Side-chain changes in a minibinder against the UPF0102 protein BSZ40_04385

The starting design is a minibinder of 63 residues that cannot be placed with confidence on its target, the UPF0102 protein BSZ40_04385 from Actinomycetes. All structures and outcomes described here are computed, and none has been measured in the laboratory.

Target sequence: MDTPAERGRRGEDIAVQMLTDRGLHVLARNWRAGRRGELDIVAHDPAARALVFVEVKTRTSDAYGSPASAVTPPKYRRLRQLAAAWLECHPQQAPHVRIDVVEVRLRAGNVPLVTHLQGV

Starting binder sequence: SNNEPLAMLEITDRGDTLTIRVRFANGSIRPIPGEFPAEMPPILYQLSILDTEEELDRFLAAL

Predicted complex (target, then binder):
Amino acid sequence: MDTPAERGRRGEDIAVQMLTDRGLHVLARNWRAGRRGELDIVAHDPAARALVFVEVKTRTSDAYGSPASAVTPPKYRRLRQLAAAWLECHPQQAPHVRIDVVEVRLRAGNVPLVTHLQGV
Amino acid sequence: SNNEPLAMLEITDRGDTLTIRVRFANGSIRPIPGEFPAEMPPILYQLSILDTEEELDRFLAAL
């Protein structure tokens, strides 16, 4: 039995594992830009020559009723603002910037379903 | 027979199509051949009920 906080941590751990296995190098987790908010995962994708900002969404539904969705336009703008804050604070950038979403569906009785939406 | 448990279904969505990988409990990864439509591919439901590598091998052999 997982609390909401435990499910969130489990979903983020799953996302980190998947990104790492795909060759991304995680640079930060839960990075706060002061009062502006938090980036879930910041990673470098050397094959794409990209700095990747990853939003992790964890769901606990058993249903396959809808496909994984991108973030809302306001959330996307927020993520772009947080990414800009990261870039202000960290030298040595990749030539490309990308925002990804990882949706983790934790399902009772079945293995987790993890969807990686690249370049939202 | 190989009874390694499935641990996770991993989907990469690139906009138009999906690719699917199965991760096992020991960390090994098996790509599912092909690309699938991004809108609710039936194969996801079929994969979701499999428990072991042997079951997956049998499923893939039947495609």

Each variant makes one change to the incumbent, the best design so far, and is compared with it. A change is carried forward only if its variant becomes the new incumbent.

Once Ile11→Leu is made in the binder's first strand, the predicted interaction with the target is about the same as in the starting design. Neither version has a reliable pose, so there are no contacts to compare, and the starting design remains the incumbent.

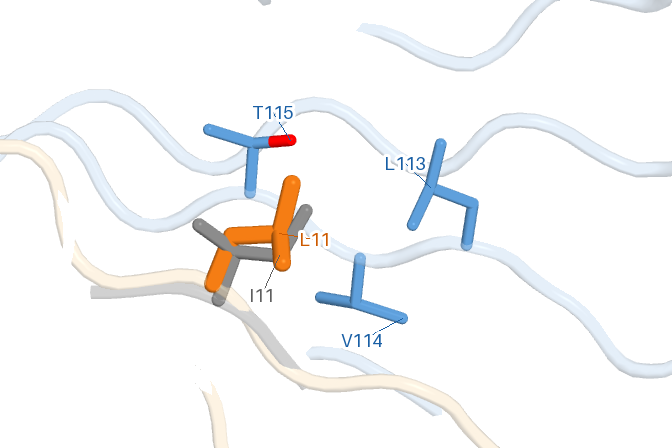
Ile11→Leu with target Leu113, Val114 and Thr115, showing the old side chain in gray, the new one in orange and the target's residues in blue. Dashes in these pictures mark polar contacts in a single prediction; only those that persist from model to model count as bonds in the text.

With Asp13→Gln, further along the same strand, predicted binding goes up sharply. The binder now takes a definite position, in which the backbone of Gln13 hydrogen-bonds to the backbone of target His116 and Gln118 and the residue rests against target Leu117. This is the pattern of two strands pairing edge to edge. Glutamine is uncharged and generally suits a strand better than aspartate, which may be why the pairing can form. This variant becomes the incumbent.

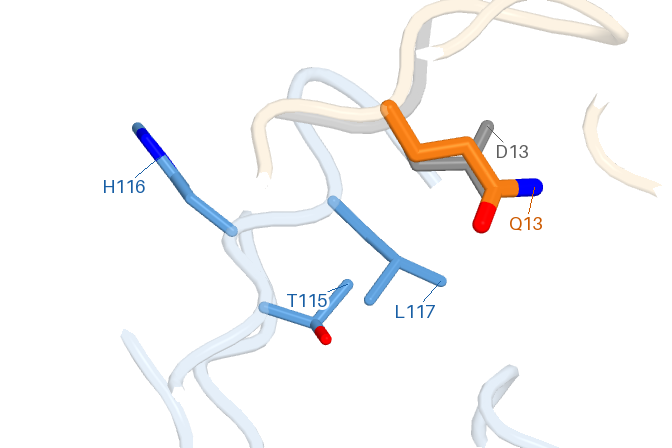
Asp13→Gln with target Thr115, His116 and Leu117.

The Ser48→His variant is predicted to bind less tightly than the incumbent. Ser48, in the binder's first helix, makes a backbone hydrogen bond to target Arg107, whereas histidine lies against target Tyr64 and Arg107 without that bond. The ring probably takes up room that the helix needs for a close approach, and serine is kept.

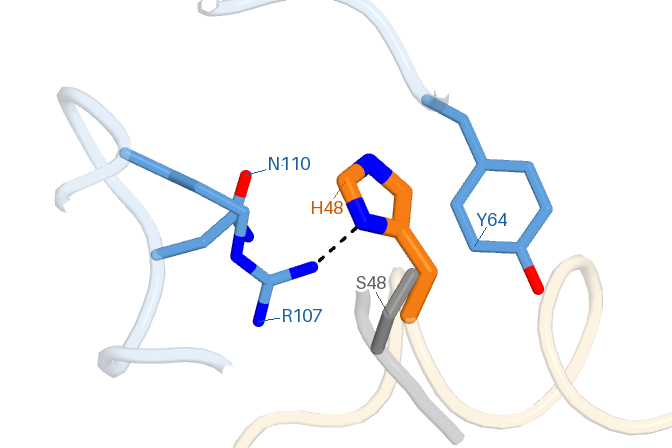
Ser48→His with target Tyr64, Arg107 and Asn110.

For this binder, Leu9→Asp is expected to hinder binding severely. Leu9, in the first strand, shares backbone hydrogen bonds with target Pro112 and Val114 and packs against target Leu113. With aspartate, the binder no longer has a dependable placement. A likely reason is that a short, charged side chain both gives up the hydrophobic contact and disfavors the strand conformation needed for pairing.

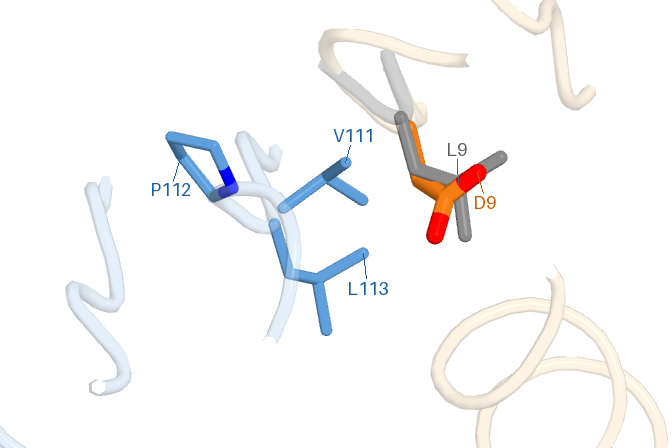
Leu9→Asp with target Val111, Pro112 and Leu113.

Once Leu6→Phe is made in the loop before the binder's first strand, the modelled interaction is undermined. Leucine only grazes target Val111, while phenylalanine packs against it. Binder Pro5 and Met8 also gain contact with target Pro112, and binder Leu9 with target Val111. The added contacts do not explain the decline, but they show that more contact need not mean a better design.

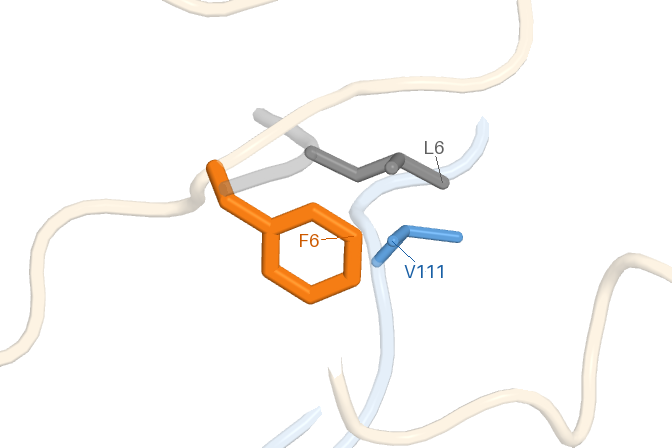
Leu6→Phe with target Val111, the old binder superimposed on the new pose.

With Leu44→Phe, in the binder's first helix, computed binding goes down. Leucine has no consistent contact with the target, whereas the larger ring reaches target Tyr64 and Leu113. That packing looks chemically reasonable and leaves the loss unexplained, although the extra bulk may disturb how the helix sits.

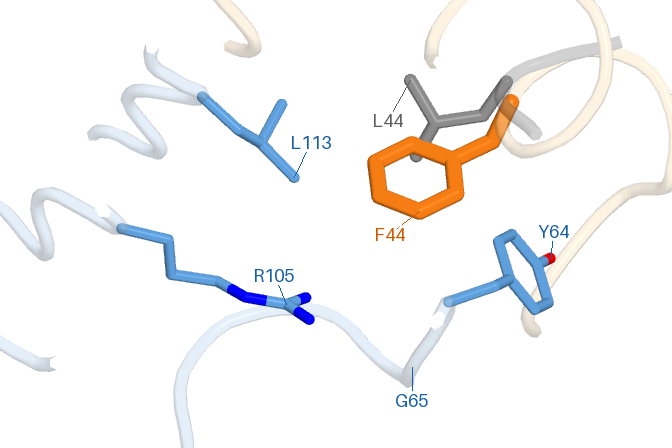
Leu44→Phe with target Tyr64, Gly65, Arg105 and Leu113.

The Ala7→Leu variant is expected to hold the target less tightly than the incumbent. At this early position in the binder's first strand, both residues merely brush target Val111 and Pro112, though binder Met8 gains contact with that proline. The larger side chain thus finds no new partner, and the contacts give no clear cause for the decline.

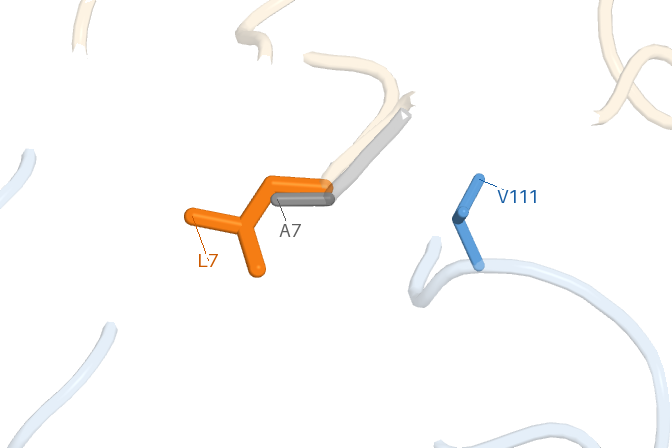
Ala7→Leu with target Val111.

For this binder, Thr12→Trp is predicted to be roughly neutral. Thr12, in the first strand, hydrogen-bonds to target Arg22. Tryptophan instead spreads over target Arg22, His116 and Gln118 and hydrogen-bonds to the last of these, while the salt bridge between binder Glu10 and target Arg22 disappears. The gains and losses plausibly cancel, and the incumbent keeps its threonine.

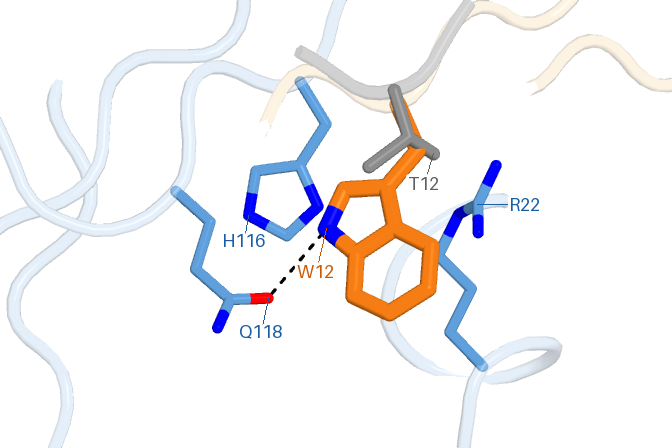
Thr12→Trp with target Arg22, His116 and Gln118.

Once Arg14→Asn is made, also in the first strand, the computed interaction is weakened. Arginine hydrogen-bonds to target Gln118, which the shorter asparagine scarcely reaches. Binder Gln13 also loses its packing against target Leu117, although binder Leu18 gains contact with target Pro67. In this incumbent, the reach of arginine appears to help secure the end of the paired strands.

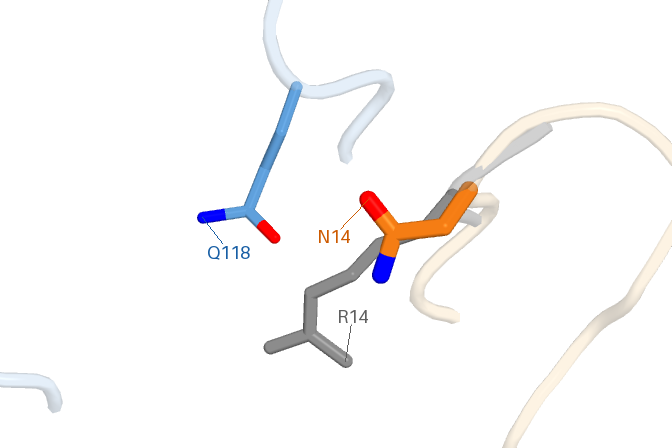
Arg14→Asn with target Gln118.

With Leu6→Ser, predicted binding falls steeply. Although this loop leucine makes only glancing contact with target Val111, a small polar replacement leaves the binder without a reliable pose. So light a contact hardly accounts for so large an effect, and leucine may instead be supporting the binder's own structure where the loop enters the strand.

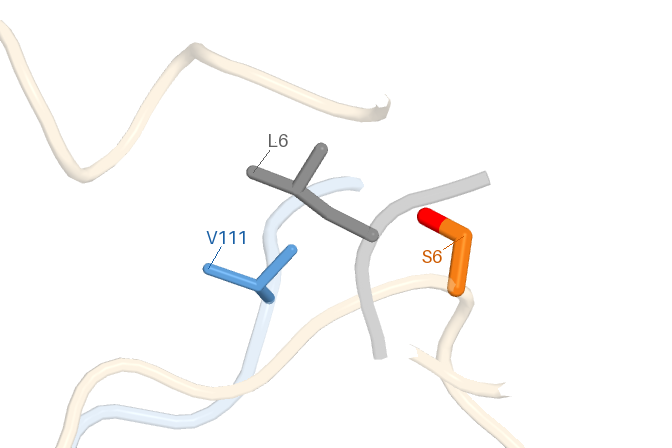
Leu6→Ser with target Val111.

The Leu6→Glu variant is modelled as binding less tightly than the incumbent. In place of the faint contact with target Val111, glutamate forms a salt bridge with target Arg10 and lies against target Ile14. Binder Glu10 and Ile29 gain contact with target Met18 and Asp21, respectively, but binder Ser48 loses its backbone hydrogen bond to target Arg107. One reading is that the binder is drawn toward the target's helix at the expense of its fit elsewhere.

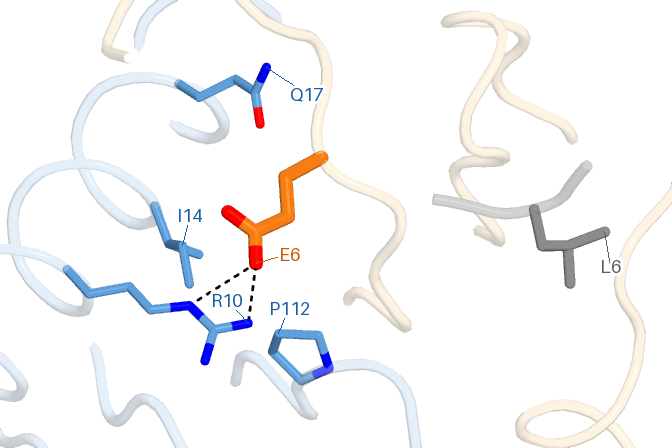
Leu6→Glu with target Arg10, Ile14, Gln17 and Pro112, the old binder superimposed on the new pose.

For this binder, Ser48→Glu is predicted to hinder binding greatly. The binder adopts a different pose, and the backbone hydrogen bond from this helix position goes to target Arg105 instead of Arg107. Glutamate forms a salt bridge with target Arg59 but also sits near the like charge of target Glu103. Taken with the histidine result, this suggests that the position needs a small residue, with charge repulsion perhaps adding to the cost here.

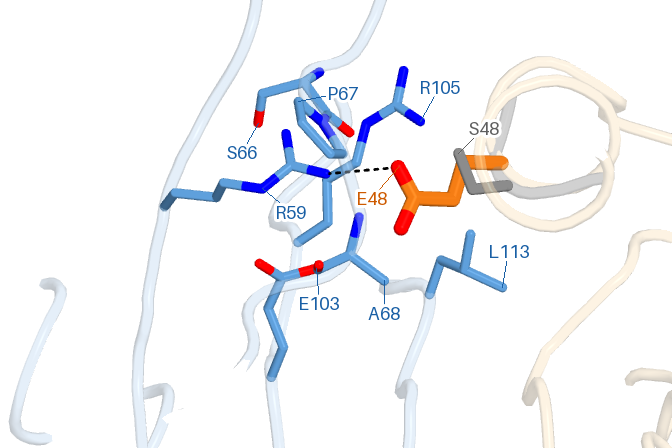
Ser48→Glu with target residues including Arg59, Glu103 and Arg105, the old binder superimposed on the new pose.

Once Leu9→Tyr is made, the predicted interaction is undermined. Tyrosine preserves the backbone hydrogen bonds with target Pro112 and Val114 and the packing against target Leu113. It also reaches target Val111, while binder Glu10 gains contact with target Met18. No lost contact explains the result, but a long aromatic side chain with a polar tip may fit this nonpolar patch less well than an aliphatic one.

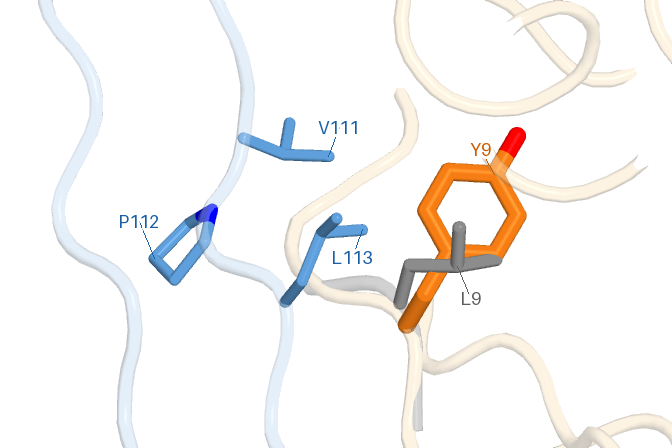
Leu9→Tyr with target Val111, Pro112 and Leu113.

With Ile11→Asp, modelled binding goes down. In the incumbent, Ile11 pairs through its backbone with target Val114 and His116 and rests against target Thr115. Aspartate retains all of this and adds a hydrogen bond to the threonine, but the backbone hydrogen bond from binder Ser48 to target Arg107 is lost. The new bond probably cannot repay the cost of putting a charged residue, poorly suited to strands, in the middle of the pairing.

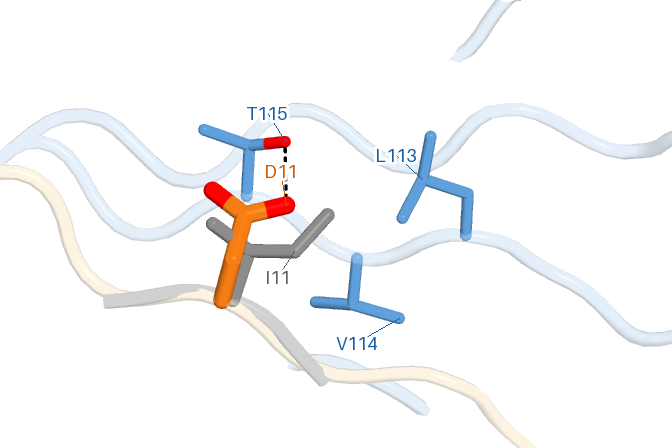
Ile11→Asp with target Leu113, Val114 and Thr115.

The Leu6→Arg variant is predicted to bind far less tightly than the incumbent. Leucine's marginal contact with target Val111 gives way to a complex with no trustworthy arrangement. Repulsion from target Arg10 is conceivable, but aromatic, small polar and acidic replacements also fare worse than leucine. A need for its particular size and nonpolar shape in this loop would fit all of these results.

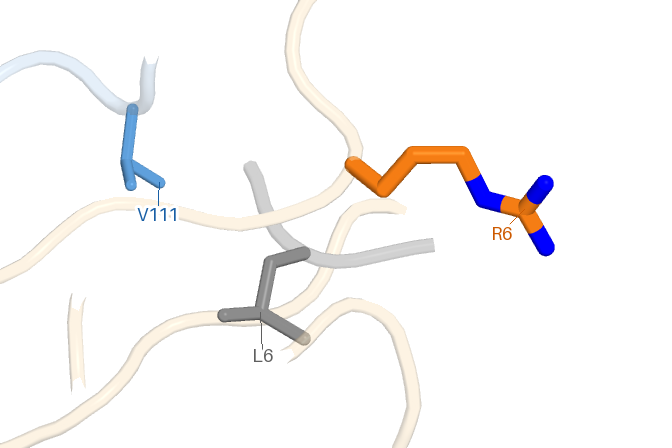
Leu6→Arg with target Val111.

For this binder, Tyr45→Ala is expected to help binding. Tyr45, in the binder's first helix, makes no lasting contact with the target, yet the much smaller alanine packs against target Tyr64. Removing the bulky ring may let the helix settle closer to that residue. This variant becomes the incumbent, carrying both Gln13 and Ala45.

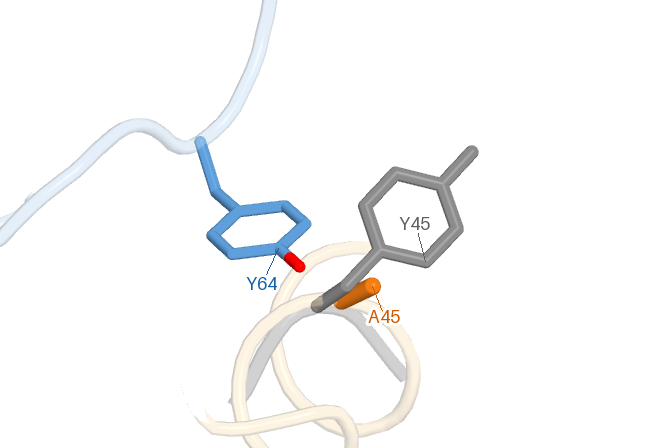
Tyr45→Ala with target Tyr64.

Once Thr12→Arg is made, the computed interaction is preserved at about the incumbent's level. Threonine's hydrogen bond to target Arg22 is replaced by packing that brings the positive charges close together. The new arginine hydrogen-bonds to target Gln118, but binder Arg14 loses its own bond to that residue. As with tryptophan, the contacts seem to be exchanged without net benefit, and threonine stays.

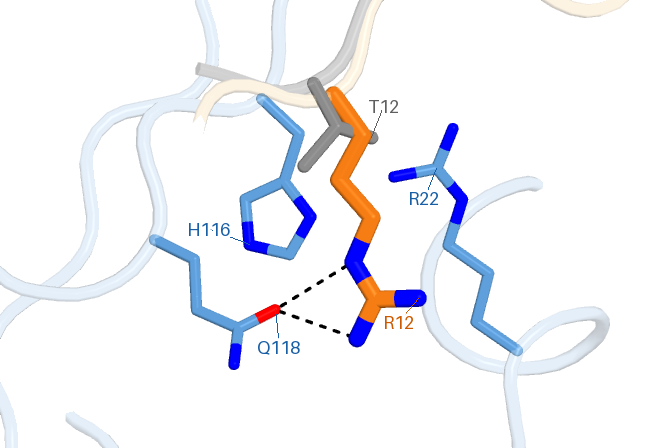
Thr12→Arg with target Arg22, His116 and Gln118.

With Pro41→Leu, in the binder's first helix, predicted binding goes up. Proline has no persistent partner on the target, whereas leucine reaches target Pro67 and Thr115. Elsewhere, binder Met8, Thr12 and Arg21 gain packing against target Pro112, His116 and Arg22, respectively, while binder Ile11 loses its packing against target Thr115 and binder Met40 leaves target Tyr64 and Gly65. Leucine plausibly gives the helix a hydrophobic anchor beside the paired strands, although the wider adjustment may also contribute. This variant becomes the incumbent.

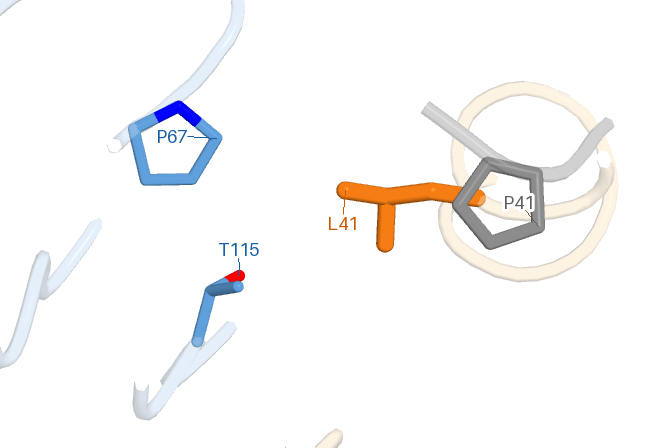
Pro41→Leu with target Pro67 and Thr115, the old binder superimposed on the new pose.

The Leu9→Ile variant is predicted to bind more tightly than the incumbent. Isoleucine makes the same backbone hydrogen bonds with target Pro112 and Val114 and likewise packs against target Leu113, while binder Ser48 loses a hydrogen bond to target Arg107. These contacts do not account for the gain. Isoleucine branches at its beta carbon and favors strand conformations, so it may steady the pairing while keeping the aliphatic character that aspartate and tyrosine lack. The change is kept.

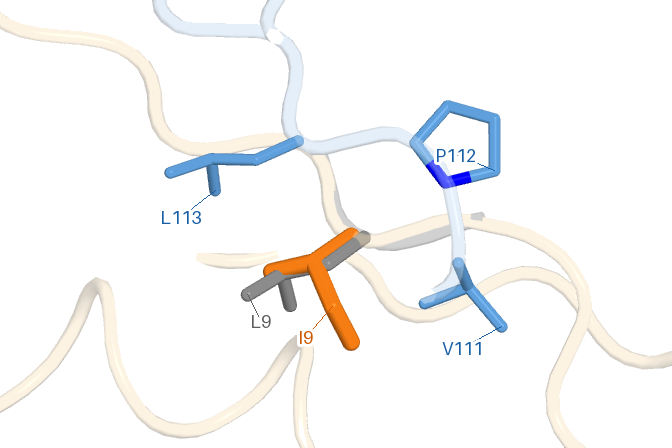
Leu9→Ile with target Val111, Pro112 and Leu113.

The best design overall combines Asp13→Gln, Tyr45→Ala, Pro41→Leu and Leu9→Ile. It is predicted to bind far better than the starting design, and its interface is modelled with confidence.

Final binder sequence: SNNEPLAMIEITQRGDTLTIRVRFANGSIRPIPGEFPAEMLPILAQLSILDTEEELDRFLAAL

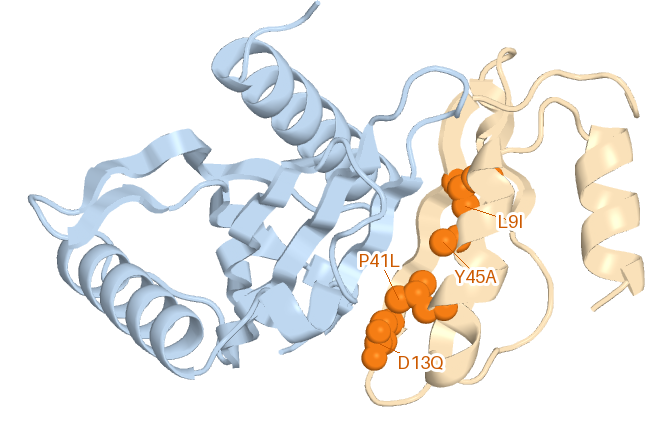
The whole final complex, with the target in pale blue, the binder in pale orange and the side chains that differ from the start as orange spheres.

Against this target, the predictions favor a binder that lays a strand alongside target residues Pro112 to Gln118. Binder positions 9, 11 and 13 carry the backbone pairing. The favored side chains are aliphatic at 9 and 11, where isoleucines pack against target Leu113, and uncharged at 13, where glutamine lies against target Leu117. Aspartate is disfavored at all three. Around this core, binder Met8 covers target Ile14, Pro112 and Val114, while binder Glu10 and Arg23 form salt bridges with target Arg22 and Asp21, respectively, although no variant tests those binder residues directly. Binder position 12 accepts threonine, tryptophan or arginine about equally, and arginine is preferred to asparagine at 14.

On the binder's helix, the predictions favor leucine at 41 to reach target Pro67 and Thr115, leucine over phenylalanine at 44, and small residues at 45 and 48. In the final model, binder Ser48 shares a backbone hydrogen bond with target Val111. The predictions also favor leaving binder Leu6 in place, however little of the target it touches. They weigh against acidic residues at the pairing positions and against bulk added merely to make more contact, since none of the aromatic replacements improves predicted binding.